Biochemist: The target is a bacterial enoyl-CoA hydratase.

Target sequence: MVRKLWNLQKPTIAAVNGAAYGLGCGLALSCDIRIASEAARFSEAFVRNGLIPADGSAWQLPRLIGLSNTLLLQYTGDAVDGQEAFRMGLCSKVVPHASLMETTMALATRLAKGPTFAMSLIKMLVHKAQQQDLAEHLTQAARAQQLARQTADHKEGVRAFLEKRPPRFTGR

Starting minibinder: RRTRLLSNVIVIFIADDDREAAKKMLELFREYAKENDSNIIAIVVDSRDPEELEAYLDRFLSRIAEDDERRRR

Predicted complex (target, then binder):
């Protein structure tokens, strides 16, 4: 589950309405972007049952919130609310509870109308960069840019810019 | 009308213990899809039932992967 979601070559948004404990927290971490309600609660509750986080969060969390915050959450199983999750870098936005759906769907709509082929290349580059030196990354980025330049979306982006209008992307 | 494979955005609403909130979220998603003519796939999951959640997500992600594979051929 986690690996399939992490590697999906489409943008993924986790909208966390309330409790995201254990597997729910792992699911949220496997998405690209997290938006939290102020009513959200995130917990690495595994330790409360004498278990360890086998869901990949021991790999993911230090990259998001740093080592000290990761161990604090994983040793205690204590929940953090949406505001604290936002402060520590666990989520990209925290919004009033009633605004969660609207905020999430507005972002999703904006991304869906974007150059989604180029976005899939961006996701690949960001993921691989975590395990590459800069020179390797730049070589791969140059190859990805060559592919992006050949798309209809690139041509539309340039045309729309010159014509001072919003671009109409198709993901091709 | 739209290319689903390359333009799909996946939204996962992690709803805690509220069947009515999940139903409301799905209804609002349908309205957004109609108004915005967008390729968004949204699902609502209940994080309190981990076995059902894991099974549902595995089937969902496998179907997305199969659809992507067919479109590449």
């Amino acid at each position: 589950m986690v690996r399939k979601l992490w590697n999906l070559q489409k943008p993924t948004i986790a909208a966390v309405n309330g409790a995201a404990y254990g597997l729910g927290c792992g699911l949220a971490l496997s998405c690209d972007i997290r938006i939290a309600s102020e009513a959200a609660r995130f917990s690495e509750a595994f330790v409360r049952n004498g278990l360890i986080p086998a869901d990949g969060s021991a790999w993911q969390l230090p990259r998001l919130i740093g080592l000290s915050n990761t161990l604090l959450l994983q040793y205690t199983g204590d929940a953090v609310d949406g505001q604290e999750a936002f402060r520590m870098g666990l989520c990209s936005k925290v919004v009033p509870h009633a605004s969660l759906m609207e905020t999430t769907m507005a972002l999703a709509t904006r991304l869906a109308k974007g150059p989604t082929f180029a976005m899939s290349l961006i996701k690949m580059l960001v993921h691989k960069a975590q395990q590459q030196d800069l020179a390797e990354h730049l070589t791969q980025a140059a190859r990805a840019q060559q592919l992006a330049r050949q798309t209809a979306d690139h041509k539309e982006g340039v045309r729309a810019f010159l014509e001072k209008r919003p671009p109409r992307f198709t993901g091709r | 009308r739209r290319t689903r494979l390359l333009s799909n955005v996946i939204v996962i609403f992690i709803a805690d213990d509220d069947r009515e909130a999940a139903k409301k979220m799905l209804e609002l998603f349908r309205e957004y899809a109609k108004e915005n003519d967008s390729n968004i796939i949204a699902i609502v999951v209940d994080s309190r039932d981990p076995e059902e959640l894991e099974a549902y997500l595995d089937r969902f992600l496998s179907r997305i992967a199969e659809d992507d594979e067919r479109r590449r051929r």

Every structure and change in binding here is a prediction, not a measurement.

The first replacement is A15I, in the binder's first strand, where alanine only grazes target N17. Is this variant predicted to bind more strongly?

Structural biologist: Yes, and it becomes the parent. I15 packs against target A20, G24 and A28, and its backbone pairs with target A15, N17 and G18. The larger side chain probably suits this hollow lined by small residues. The strand also shifts register, with binder I10 taking over from V9 against target P11, A108 and L111.

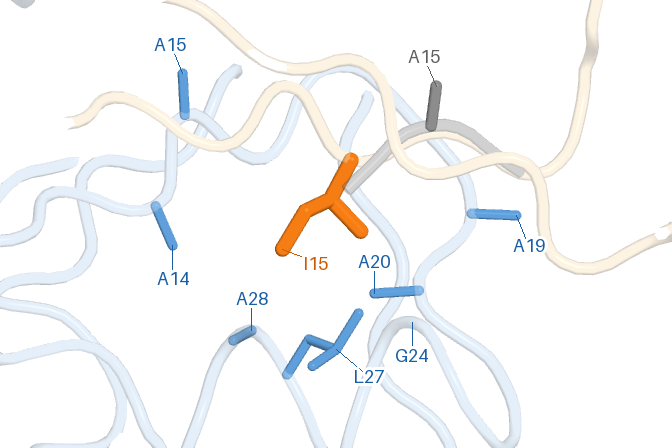
A15I near target A20, G24 and A28, with the old binder laid onto the new pose, the old side chain gray, the new orange and target residues blue. The close-ups each come from a single predicted structure, whose polar contacts are dashed; the text goes by what most predictions agree on, which may be fewer bonds.

Biochemist: Binder I10 now lies against target P11, A108, L111 and A112. Does I10V loosen the hold?

Structural biologist: No, the predicted hold is about the same, and the parent stays. Valine keeps those contacts, so isoleucine's extra carbon seems dispensable.

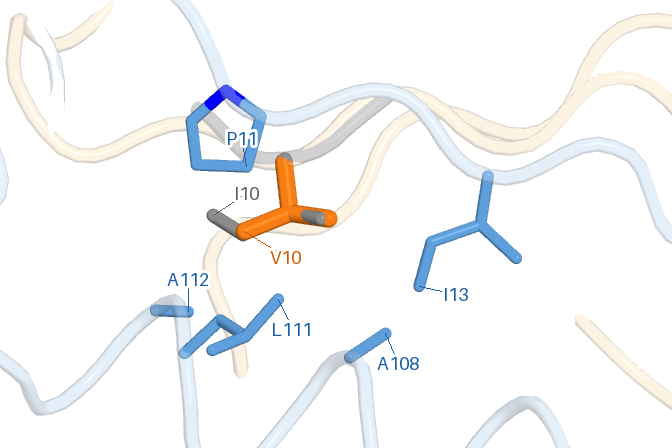
I10V beside target P11, A108, L111 and A112.

Biochemist: E54, in the binder's second helix, rests on target M1. Is E54F deleterious?

Structural biologist: No, it is computed to be neutral and is not kept. Phenylalanine also rests on M1, and its ring finds no additional partner.

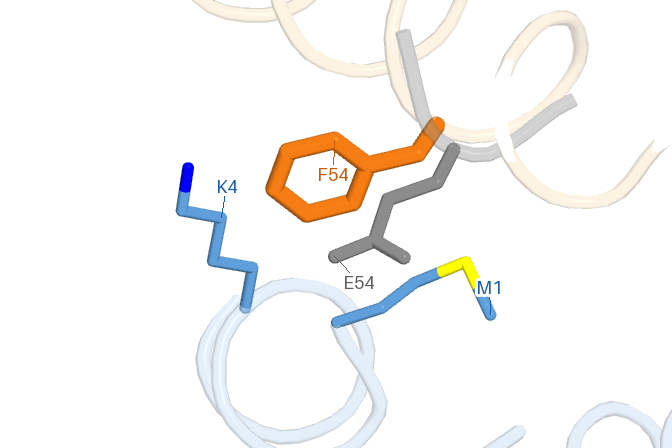
E54F with target M1 and K4.

Biochemist: Binder loop residue D16 touches target G18 and hydrogen-bonds to target N17 and the A19 backbone. Is D16M better, worse or the same as the parent?

Structural biologist: Worse, by prediction. Methionine lies against target A20 and G24 in a shifted pose. That packing probably fails to repay the lost hydrogen bonds.

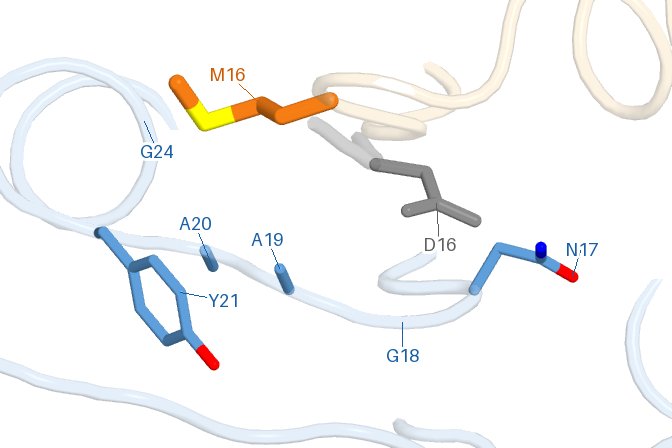
D16M among target N17, G18, A19, A20 and G24.

Biochemist: I14, in the binder's first strand, just brushes target A15. Is I14L a stronger binder?

Structural biologist: No, it is modelled as weaker. The strand slips back toward its starting register, where L14 pairs with the backbone of target A15 and N17 and meets target V16, L27 and A28. These added contacts don't explain the loss, though leucine's lower preference for strands may contribute.

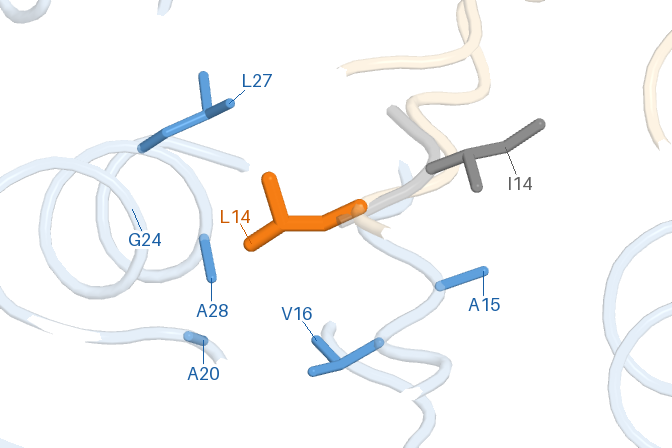
I14L near target A15, V16, L27 and A28.

Biochemist: F29, in the binder's first helix, covers target M101, T104 and M105. Does F29V reduce the hold?

Structural biologist: No, the computed hold is essentially unaffected, and the parent stays. Valine retains only target M105, suggesting that the aromatic ring is not essential.

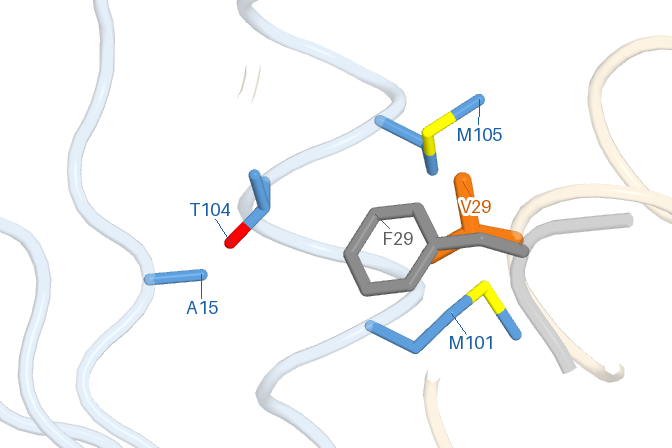
F29V facing target M101, T104 and M105.

Biochemist: Binder loop residue D17 sits against target A19, and their backbones hydrogen-bond. Is D17I deleterious?

Structural biologist: Yes, it is predicted to be. Isoleucine has no stable target contact, and binder I15 loses its backbone bonds to target N17 and G18. A branched, nonpolar residue may disfavor the loop shape that supports this pairing.

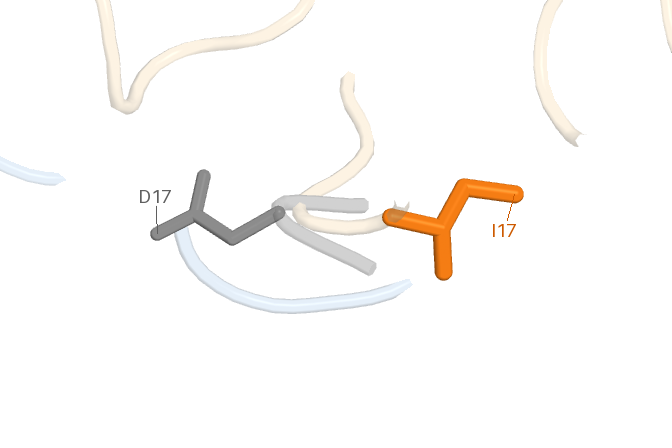
D17I, with the old binder laid onto the new pose and no target residue near enough to draw.

Biochemist: Back to binder D16, with its hydrogen bonds to target N17 and A19. How does D16I compare with the parent?

Structural biologist: Predicted binding is far worse. The binder cannot be placed reliably, so there are no new contacts to interpret. Together with D16M, this suggests that the target loop favors a short polar partner over a hydrophobic one.

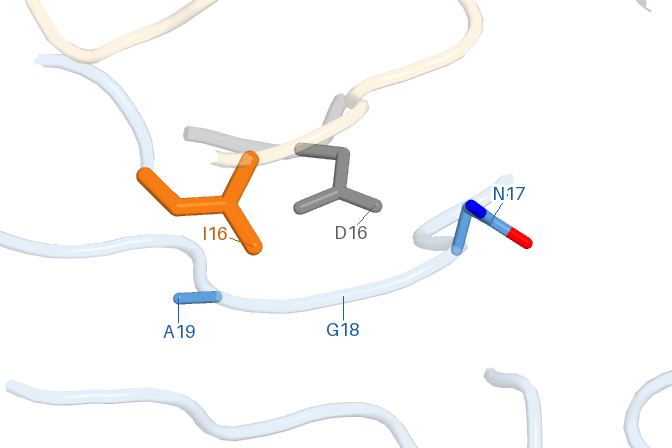
D16I with target N17, G18 and A19.

Biochemist: I40, in the binder's second strand, contacts target M105, A108 and T109. Does I40Y bind more strongly?

Structural biologist: No, it is expected to bind about as well, and is not kept. Tyrosine touches only target M105, but gains elsewhere, including a hydrogen bond from binder S38 to target T109, may compensate.

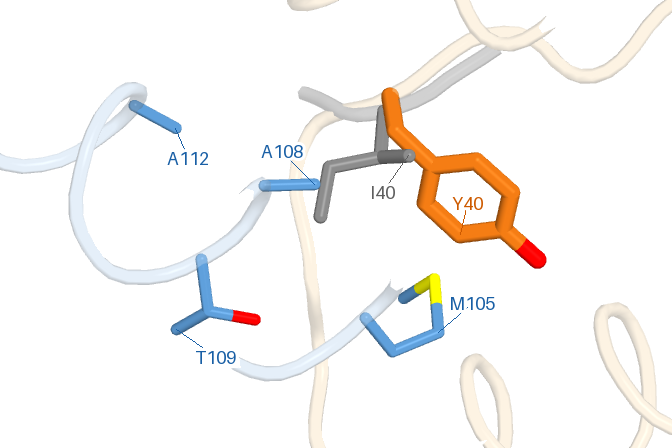
I40Y beside target M105, A108 and T109.

Biochemist: Binder E54 still leans on target M1. Does E54T weaken the hold?

Structural biologist: Yes, the modelled hold is reduced. Threonine only skims target M1 and L23, and the pose shifts. Since phenylalanine is tolerated, lost charge is an unlikely cause; threonine's shorter reach or poorer fit in helices is more plausible.

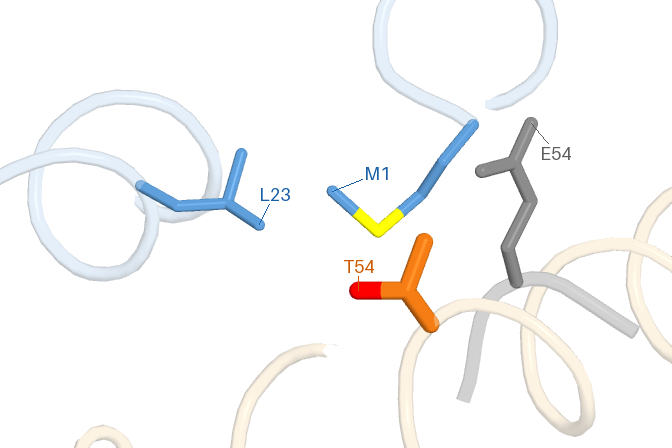
E54T with target M1 and L23.

Biochemist: L61, in the binder's second helix, packs against target K4 and L8. Is L61V deleterious?

Structural biologist: No, it is neutral in the prediction, and the parent stays. Valine scarcely reaches target L8, so leucine's fuller packing seems to add little in this pose.

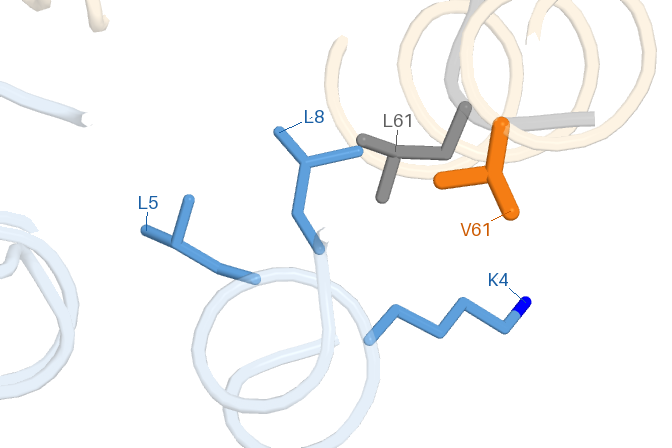
L61V near target K4, L5 and L8.

Biochemist: On the same helix, binder D58 forms a salt bridge with target K4. Is D58R better, worse or the same?

Structural biologist: Worse, as computed. Arginine finds no lasting partner on the target. Reversing the charge removes the salt bridge and probably adds repulsion from the lysine.

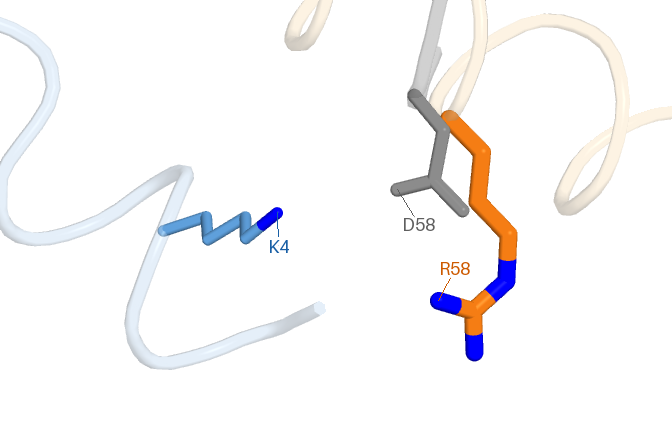
D58R with target K4.

Biochemist: Binder F29 still covers target M101, T104 and M105. Is F29A a stronger binder?

Structural biologist: Yes, it is predicted to be stronger, and becomes the parent, retaining A15I. Alanine touches target M101 and M105, and the strand returns to its starting register, with binder V9 against target P11, A108 and L111. Alanine may let the helix settle in a way that phenylalanine and valine do not. Register alone cannot explain the gain, because D16M, I14L and E54T shift similarly.

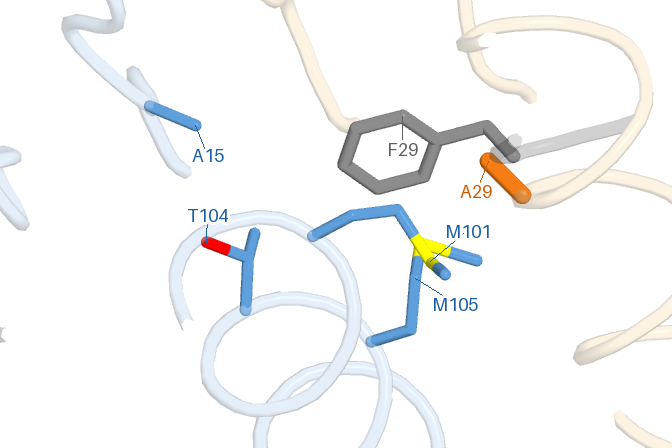
F29A facing target M101, T104 and M105.

Biochemist: In this parent, binder loop residue L6 makes only glancing contact with target K10 and T116. Does L6P loosen the hold?

Structural biologist: No, the expected hold is much the same, and the replacement is not kept. Proline makes no consistent target contact, but there is probably little to lose here.

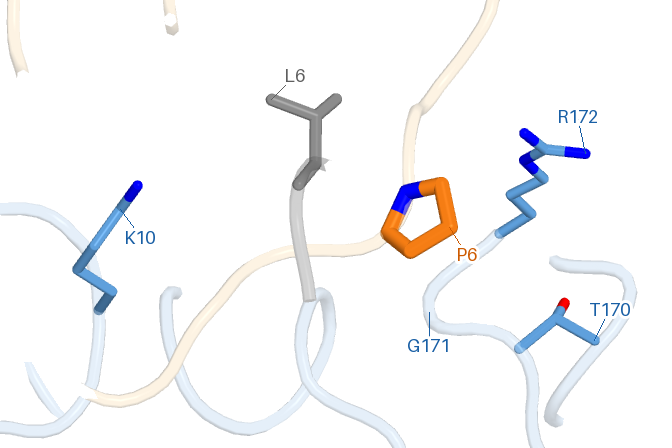
L6P near target K10, T170, G171 and R172.

Biochemist: Binder L61 now nestles against target M1, K4 and L5. Is L61A deleterious?

Structural biologist: Yes, deleterious to predicted binding. Alanine only grazes target K4 and L8, and binder L53 moves from target L23 to L27. Alanine is probably too small to cover this patch. Valine's extra bulk may be why it is tolerated, although that result comes from the earlier parent and pose.

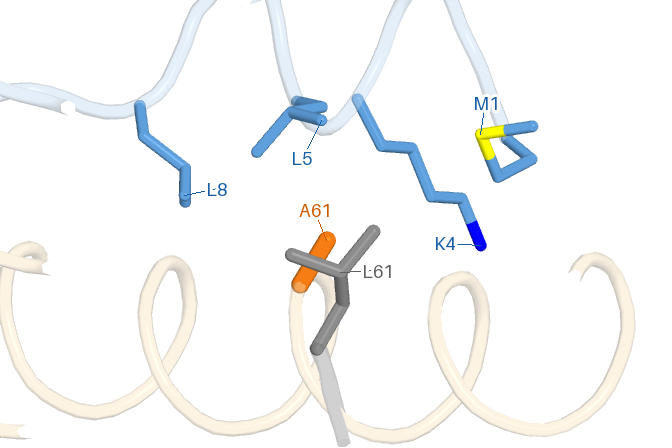
L61A with target M1, K4, L5 and L8.

Biochemist: Which design is best overall?

Structural biologist: A15I+F29A. It is predicted to bind far better than the starting design, with a confidently modelled interface.

Its sequence: RRTRLLSNVIVIFIIDDDREAAKKMLELAREYAKENDSNIIAIVVDSRDPEELEAYLDRFLSRIAEDDERRRR

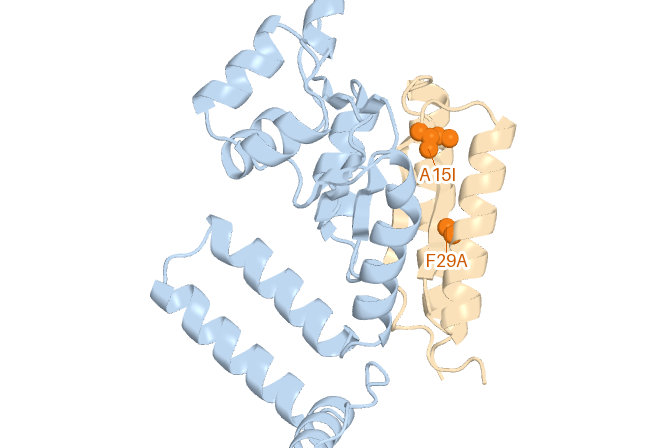
The whole final complex, with the target pale blue, the binder pale orange and the A15I and F29A side chains as orange spheres.

Biochemist: What does this target want from a binder?

Structural biologist: The predictions favor a hydrophobic strand, binder V9 to I15, whose backbone pairs with the target between P11 and G18. In the final pose, binder V9 sits on target P11, A108 and L111, and binder I14 lies against target V16, A20, L27 and A28. Isoleucine is favored over leucine at binder position 14 and over alanine at 15, although I15 ends up touching only target N17.

Beyond the strand, they favor short polar residues: binder D16 and D17, which hydrogen-bond to the target's N17 to A19 loop. On the binder's helices, they favor a small residue at 29, facing target M101 and M105, enough reach at 54 to meet target M1, and nonpolar bulk at 61.

They argue against hydrophobic replacements at binder positions 16 and 17, threonine at 54 and alanine at 61. Arginine at 58, near target K4, is also disfavored, though the D58 salt bridge is not among the final design's contacts. Aromatic rings at binder positions 40 and 54 bring no predicted gain.